Tuning a minibinder against a fungal enoyl-CoA hydratase

The binder covers the N-terminal stretch of an enoyl-CoA hydratase from leotiomyceta, along with a neighbouring patch of sheet and loop and the edge of a helix. The 92-residue minibinder pairs its fourth strand with the target's N-terminus, backbone to backbone, and lays its first helix alongside.

Target sequence: MARSSFTTAPPEVRYVLLTFPAPHVLLVTINLAKQMNSLPVAACWEMDRVWKWFDAEDELRVGIVTGAGNKAFSAGMDLKEHQAPNSTNSSPDLTHYPPTGFAGLTRRVGKKPIIAAVNGHAHGGGFEIALNSDIVLASRNATFRLPDVMRGTAALEGAFPRICRTFGLQRAMLLALTAYTLGAVEAKEWGLVAQVVGEEDVVREAVKMANLMAGFSPDSLIVSRAGVRQAWETASVDQSTSIISEKYAKALMSGENALEGMKAFKEKRAPKWTGSKL

Starting binder: MKVKIKAQKIKQHGLIVVQMNIDIDGKEVPATLTQDKKGKLFFNIFGKKKRDKKTEKILDKLADKHAEEIVKKVKENSKDNEPYEFEIEVKE

Backbone model:
């Protein structure tokens, strides 16, 4: 029997389920399967609070996002809410997404890594979640689509720069302008999806990967993730490298976990990591 | 002492998840208890920052000695996603 004692409590949730399938791992399940896991604005703010808690809680190292049921990861924006904006809320802030975007994810930089376990259709905002996730695993029945042009809207939570950078201009135009449905196998071929797995296995495989990652230094995960992500924001490889080194090198290499990693290696034992102070 | 537990069982992704509020002398402690497909248990207790030593000792005993009893009671006496309340006797 394994046990963890968390410093803080998770925020209260209504639209998602929070589960802890392995030590140091948070699994967030979008729990609106009856509406294809489409998210109202309130759910995006709820998830923003969850991801902020996730980044702040020392016992957590790796996050996973998935959808409930077997049909959809997320169909994106709640269309009924969009058709009647502000009908349930007079406050302008509740009709807008958090600064971290749809699901608190599509514009999130954050600290800790997040795996998208794409269990089904990832459309509109759902596709945008996957595009900004650190690692994407997909079930064989998963699809990725920007249906926005069919509805007179546009995918404004980060899709356009990400599909272009991930897939190249012509594939990005196909997705953006035709609502092309990208299947899981093709998404792996195009470079979005790290692994395609059986329909009932995608969360299990995400948990296995998260558990592997959680066995590494939390500091090293945070810095390595930040380093890779800096290349999205900075065209120059050398400048990107310098930015990350200037920000993290001293704190990382003089920190408790770097010292523990070197000591454990010398002593031929498993390292005992502490929560990141980065 | 008798520890009151308000629980809700959820089956998710091949896991049995018991979401709980554990009441120890009027102080509520949020926790989860997860059982994987192989029957292995993971007990998570939240909000350590504000707990006193007596509460911590009872929680340690509950997790170490009673996790299987909790799962068994919840499995036998509740439906998925429905609240279920029960007591566990924890030796002080």
């Amino acid at each position: 029997m394994a046990r963890s004692s968390f410093t803080t409590a998770p925020p209260e949730v209504r639209y998602v389920l929070l589960t802890f399938p392995a030590p140091h791992v948070l699994l967030v399940t979008i729990n609106l399967a009856k509406q294809m896991n489409s998210l109202p604005v309130a759910a995006c703010w709820e998830m923003d609070r969850v991801w902020k808690w996730f980044d702040a809680e020392d016992e957590l190292r790796v996050g996973i996002v998935t959808g409930a049921g077997n049909k959809a990861f997320s169909a994106g924006m709640d269309l009924k809410e969009h058709q009647a904006p502000n009908s349930t809320n007079s406050s302008p802030d509740l009709t807008h997404y958090p600064p971290t975007g749809f699901a608190g994810l599509t514009r999130r930089v954050g600290k800790k890594p997040i795996i998208a376990a794409v269990n089904g259709h990832a459309h509109g905002g759902g596709f945008e979640i996957a595009l900004n996730s650190d690692i994407v695993l997909a079930s064989r029945n998963a699809t990725f689509r920007l249906p926005d042009v069919m509805r007179g809207t546009a995918a404004l939570e980060g899709a356009f720069p990400r599909i272009c950078r991930t897939f190249g201009l012509q594939r990005a135009m196909l997705l953006a302008l035709t609502a092309y449905t990208l299947g899981a196998v093709e998404a792996k071929e195009w470079g979005l999806v790290a692994q395609v797995v059986g329909e009932e296995d995608v969360v299990r495989e995400a948990v296995k990967m998260a558990n592997l990652m959680a066995g590494f230094s939390p500091d090293s995960l945070i810095v390595s993730r930040a380093g890779v992500r800096q290349a999205w924001e900075t065209a120059s490889v050398d400048q990107s490298t310098s930015i990350i080194s200037e920000k993290y090198a001293k704190a990382l290499m003089s920190g408790e976990n770097a010292l523990e990693g070197m000591k454990a290696f010398k002593e031929k034992r498993a390292p005992k990591w502490t929560g990141s102070k980065l | 002492m008798k520890v009151k537990i308000k629980a809700q069982k959820i089956k998710q992704h091949g896991l049995i998840v018991v979401q709980m509020n554990i009441d120890i002398d009027g102080k509520e402690v949020p926790a989860t208890l997860t059982q994987d497909k192989k029957g292995k248990l993971f007990f998570n207790i939240f909000g350590k920052k504000k707990r006193d030593k007596k509460t911590e000792k009872i929680l340690d005993k509950l997790a170490d000695k009673h996790a299987e009893e909790i799962v068994k009671k919840v499995k036998e006496n509740s439906k998925d996603n429905e609240p279920y309340e029960f007591e566990i006797e924890v030796k002080e």

All structures and binding changes here are computed predictions, not laboratory observations. Each mutant is built on and compared with the incumbent, the best design so far. Mutations always refer to the binder.

We begin with N44H+K48D. N44, in the fourth strand, rests against target F6 and F20, while loop residue K48 makes backbone hydrogen bonds with target F6 and T7. The pair is predicted to be strongly deleterious and is discarded. No reliable binding mode emerges. Histidine may crowd the aromatic rings, but either mutation could be responsible.

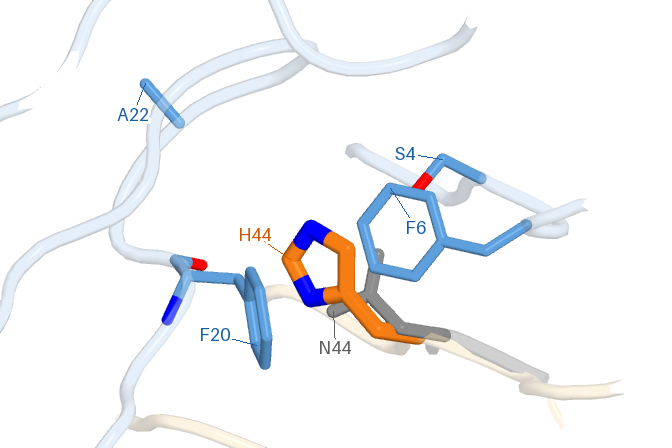
N44H beside target S4, F6, F20 and A22, with the old side chain gray, the new one orange and target residues blue. Each close-up shows one of several predicted models, with close polar atoms joined by dashes; only those that persist from model to model count as bonds in the text.

R51S replaces a loop arginine that hydrogen-bonds to target S5. This is expected to hurt, so R51 stays. Serine makes no lasting contact, probably for lack of reach. Binder K48 now lies against target S5 and near the like charge of target R3, which may add to the cost.

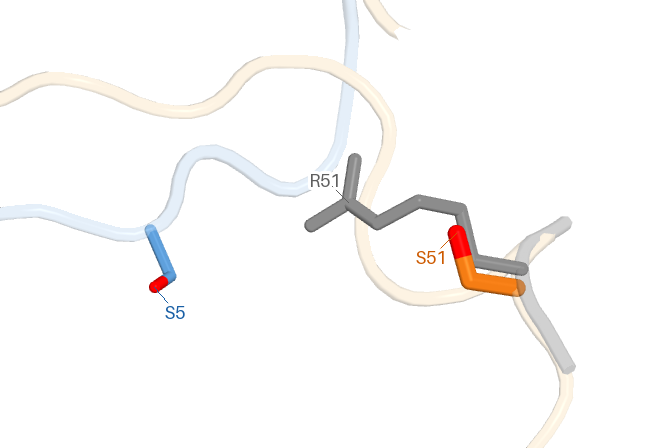
R51S with target S5.

D60E lengthens a first-helix aspartate that lies against target R3, forming a salt bridge and a hydrogen bond involving backbone. The modelled interface improves, and this mutant becomes the incumbent. E60 keeps the packing and salt bridge but not that hydrogen bond, and binder E56 gains one to target S5. Glutamate may sit more comfortably here than aspartate, though the contacts do not establish why.

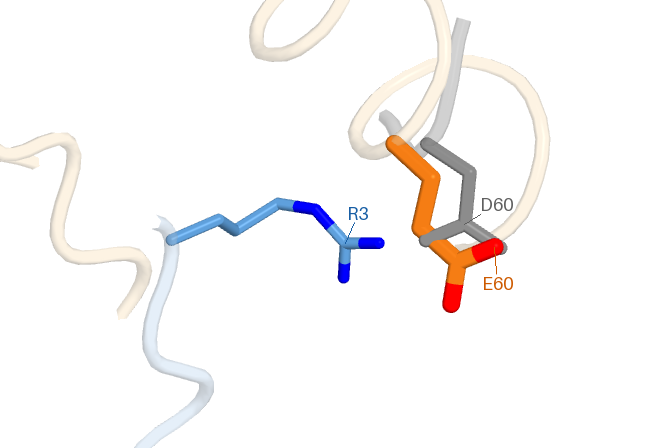
D60E with target R3.

G47L+A63W enlarges two small residues. G47, just past the fourth strand, makes backbone hydrogen bonds with target F6 and T8, and helical A63 touches target R3. The mutant is predicted to destabilize the complex and is dropped. L47 meets target T8 and A9, and W63 spreads over target M1, A2 and R3. However, the backbone bonds from position 47 to target T8 and binder K49 to target T7 vanish, as does binder D64's salt bridge to target R3. The added bulk seems to displace more useful interactions.

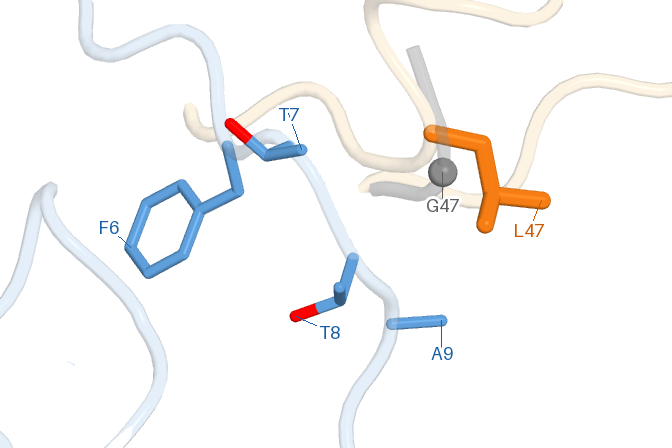
G47L with target F6, T7, T8 and A9.

E60P puts proline in place of the helical glutamate paired with target R3. The change is predicted to be neutral, and E60 remains. Proline still rests on the arginine, but the salt bridge and binder E56's bond to target S5 are gone, suggesting that neither is essential.

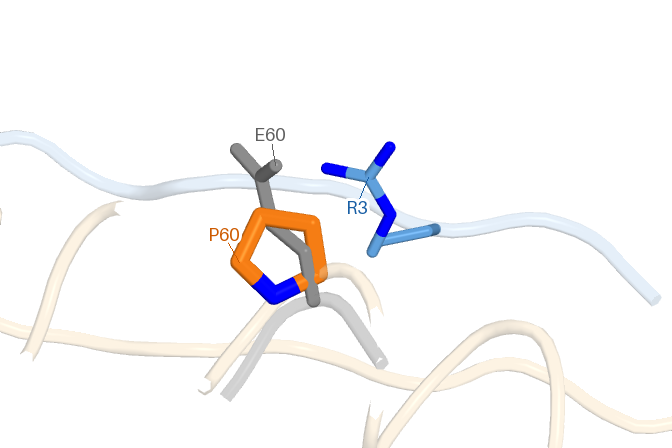
E60P with target R3.

F43Y+K48I alters two residues that bond through their backbones, F43 to target A2 and S4, and K48 to target F6 and T7. The result is expected to be a weaker binder and is set aside. Y43 keeps its pairing, while I48 touches target S5 but loses the bond to T7. A branched side chain may suit this loop poorly, although the tyrosine could also contribute.

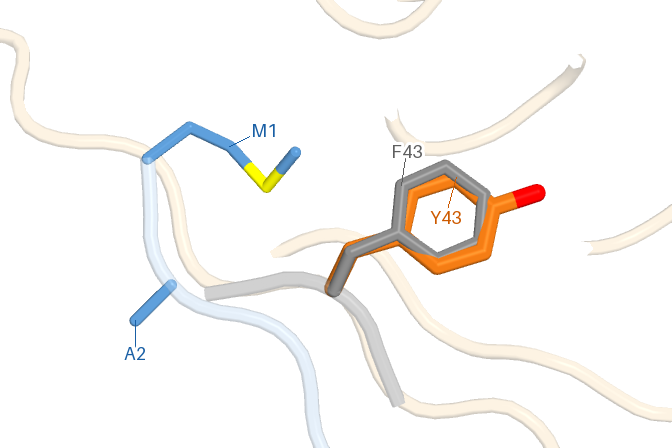
F43Y with target M1 and A2.

D64Q removes the charge from a first-helix residue that contacts target M1 and forms a salt bridge with target R3. The modelled interface deteriorates, so D64 is retained. Glutamine only grazes M1 and cannot form the bridge. This charge pair appears to matter more than the one at position 60.

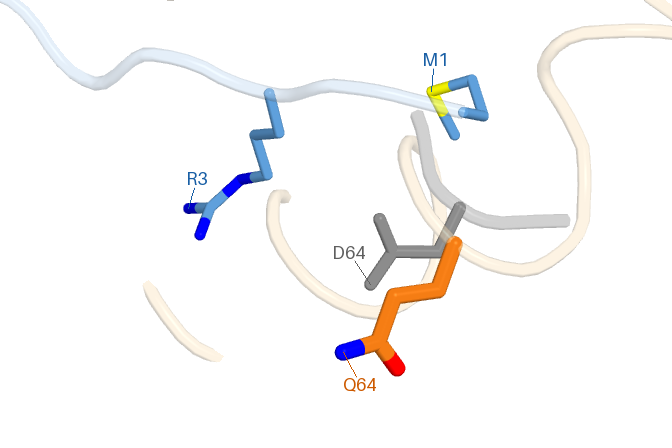
D64Q with target M1 and R3.

F46G strips away a fourth-strand ring nestled among target F6, A9, P10 and F20. It is predicted to destabilize the complex severely and is rejected. The binder no longer has a dependable placement. Glycine presumably leaves this hydrophobic cluster unfilled and loosens the strand.

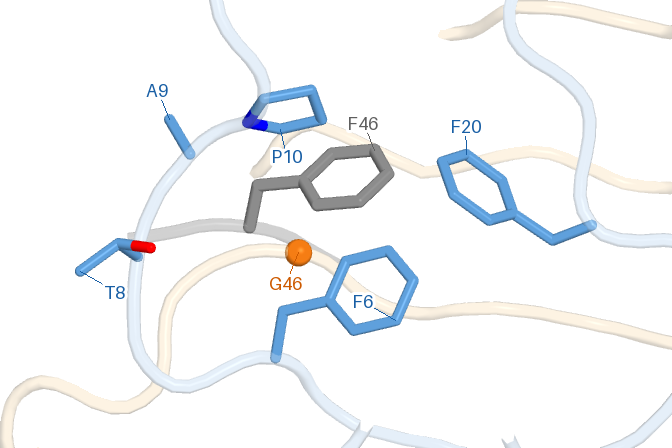
F46G with target F6, T8, A9, P10 and F20.

T34F places a ring on the third strand, where threonine only brushes target F20. The predicted effect is neutral, leaving the incumbent unchanged. F34 lies on target T19 and binder F46 reaches target W53, but binder H13 slips off target T66 and V203, and binder F42 off target P23. Gains and losses seem to cancel.

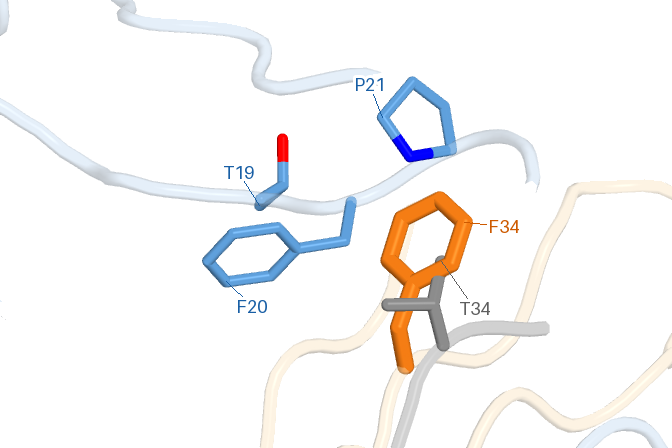
T34F with target T19, F20 and P21.

H13Y+F42Y+A63K changes three separate sites. Loop residue H13 hydrogen-bonds to target T29 and lies on T66 and V203; fourth-strand F42 covers target A2, A22 and P23; and A63 touches target R3. The combination is expected to hurt badly and is discarded. No trustworthy complex is obtained, so the cause is uncertain. Tyrosine may be too large at 13, or K63 may repel the arginine.

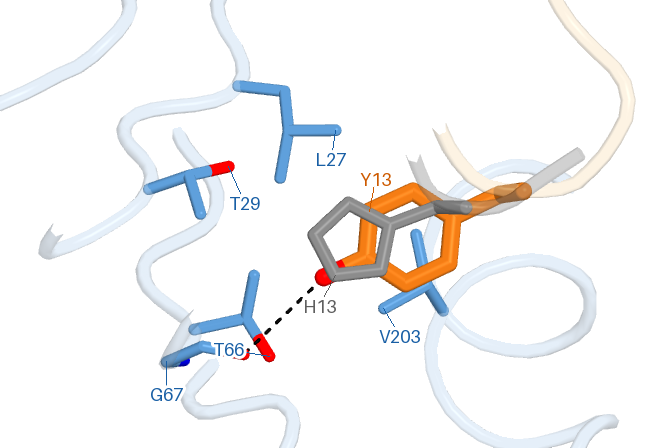
H13Y with target L27, T29, T66, G67 and V203.

G47K+E60S replaces the glycine bonded to target F6 and T8 and the glutamate paired with target R3. It is predicted to be deleterious and is not kept. S60 hydrogen-bonds to R3 and K47 touches target A9, but the loop loses the same backbone bonds to target T7 and T8 as with G47L. That repetition suggests the loop needs glycine, though neither mutant tests this alone.

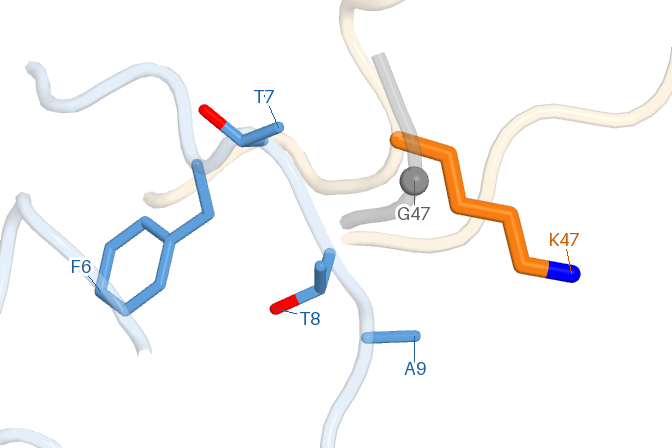
G47K with target F6, T7, T8 and A9.

I10V+P30H shortens a first-strand isoleucine resting on target L17 and replaces a third-strand proline that skims target A9. A weaker binder is expected, and the incumbent stands. V10 still meets L17, H30 has no persistent partner, and binder F42 leaves target P23. Thinner hydrophobic packing or a shifted sheet could each explain the result.

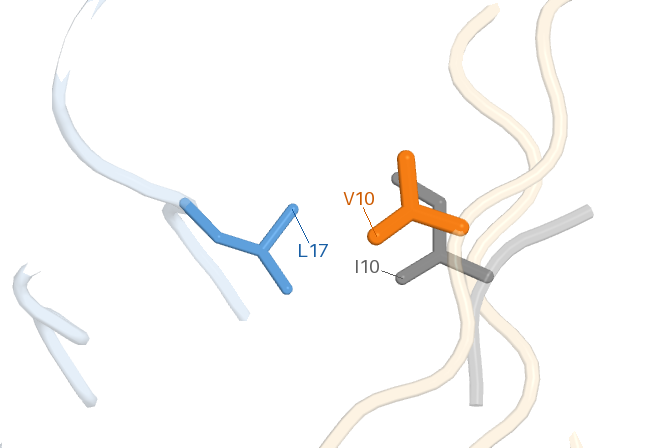
I10V with target L17.

T32Q lengthens a third-strand residue that scarcely reaches target F20. This is predicted to be beneficial, and the mutant takes over as incumbent. Q32 hydrogen-bonds to the backbone of target L18 and F20 and lies against T19 and F20. Its longer side chain probably carries an amide to backbone groups beyond threonine's reach.

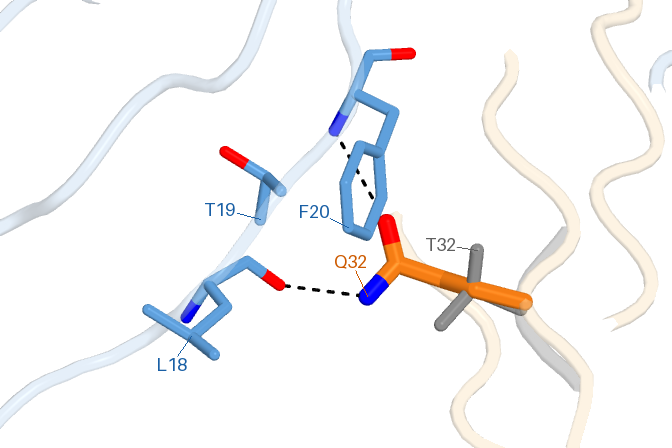
T32Q with target L18, T19 and F20.

E60A trims the glutamate that packs and pairs with target R3. Predicted binding is essentially unchanged, and E60 stays. Alanine makes only glancing contact, and binder E56 again releases target S5. As with proline, the bridge looks dispensable, so it is unlikely to account for glutamate's advantage over aspartate.

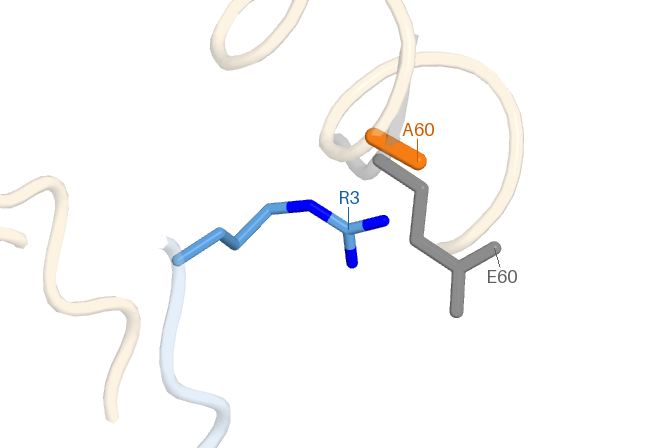
E60A with target R3.

Q12I+F42Y changes a first-strand glutamine lying on target L17 and the phenylalanine against target A2 and P23. The pair is predicted to stabilize the complex and becomes the incumbent. I12 offers L17 a nonpolar partner, and Y42 adds target P21 and A22, while binder L15 leaves P21. Either mutation may supply the gain. Since Y42 is accommodated here, H13Y or A63K is the likelier problem in the earlier triple mutant.

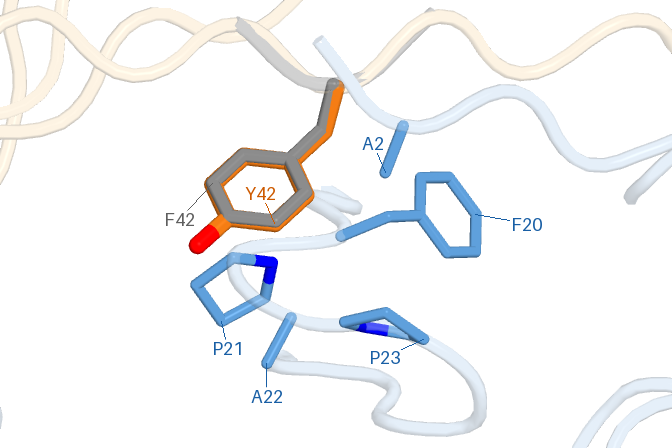
F42Y with target A2, F20, P21, A22 and P23.

T34V+K37E+N44A alters T34, which grazes target F20 and P21; loop residue K37, in faint contact with target E200; and N44, against target F6 and F20. Together they are expected to help, giving a new incumbent. E37 forms a salt bridge with target R204, V34 remains peripheral, and A44 keeps contact with F6. Binder Y42 now reaches target R3 and hydrogen-bonds to S4, while binder V17 leaves target T19. The new charge pair and room freed by alanine are both plausible causes.

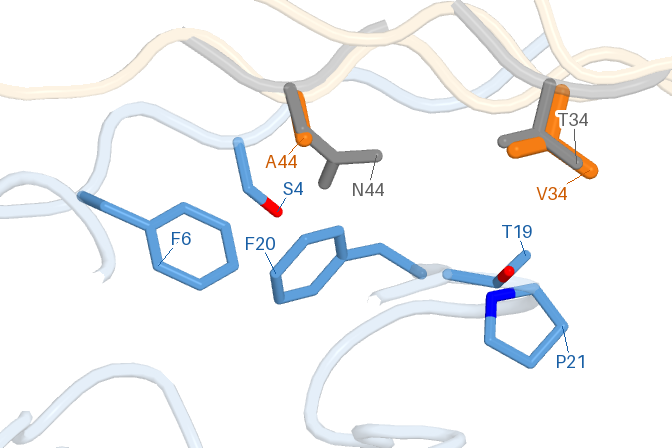
N44A and T34V with target S4, F6, T19, F20 and P21.

I24V shortens a second-strand residue that has no regular contact with the target. The mutation is predicted to be neutral and is not adopted. Valine also stays clear of the interface, which probably explains the indifference.

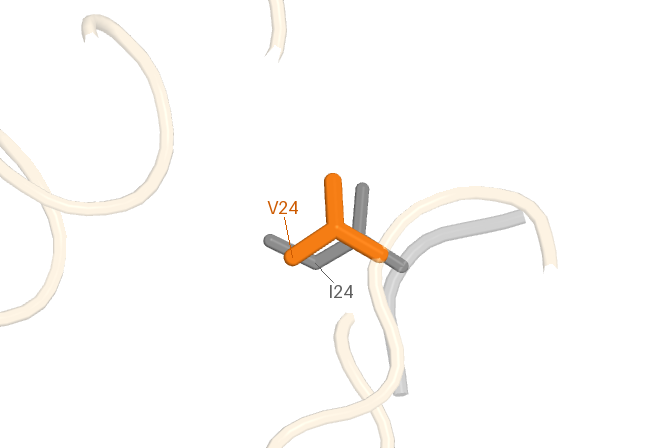
I24V, with no target residue near enough to be drawn.

The best design carries Q12I+T32Q+T34V+K37E+F42Y+N44A+D60E. Its complex is confidently modelled, and it is expected to be a much stronger binder than the starting design.

Final binder: MKVKIKAQKIKIHGLIVVQMNIDIDGKEVPAQLVQDEKGKLYFAIFGKKKRDKKTEKILEKLADKHAEEIVKKVKENSKDNEPYEFEIEVKE

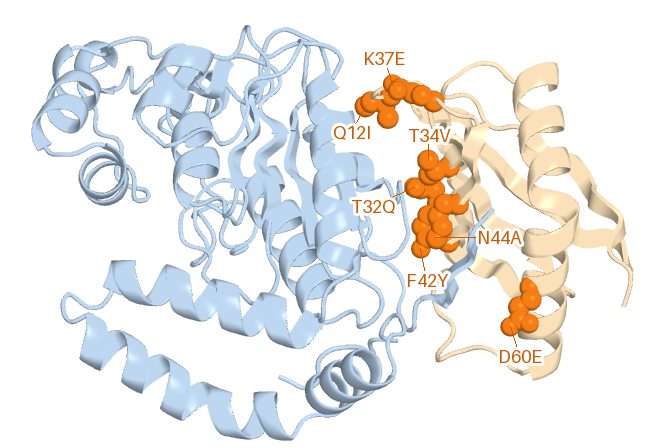
The final complex, with the target pale blue, the binder pale orange and side chains that differ from the start as orange spheres.

Against this target, the predictions favor unbroken backbone pairing between binder positions 41 to 49 and target A2 to T8, with glycine at 47 and a large hydrophobic ring at 46 among target F6, A9, P10 and F20. They also favor glutamine at 32 to reach the backbone of target L18 and F20, aspartate at 64 for target R3, and arginine over serine at 51. Position 60 is more tolerant: glutamate beats aspartate, but alanine and proline do about as well as glutamate.

Less certain, because they are tested only in combinations, are isoleucines at 10 and 12 near target L17, histidine at 13 for target T29, tyrosine at 42, alanine at 44 and glutamate at 37 for target R204. The predictions argue against emptying position 46 or neutralizing 64 and, more tentatively, against bulk at 44, 47 or 63. Extra packing appears to be a poor trade when it costs the backbone bonds along the target's N-terminus.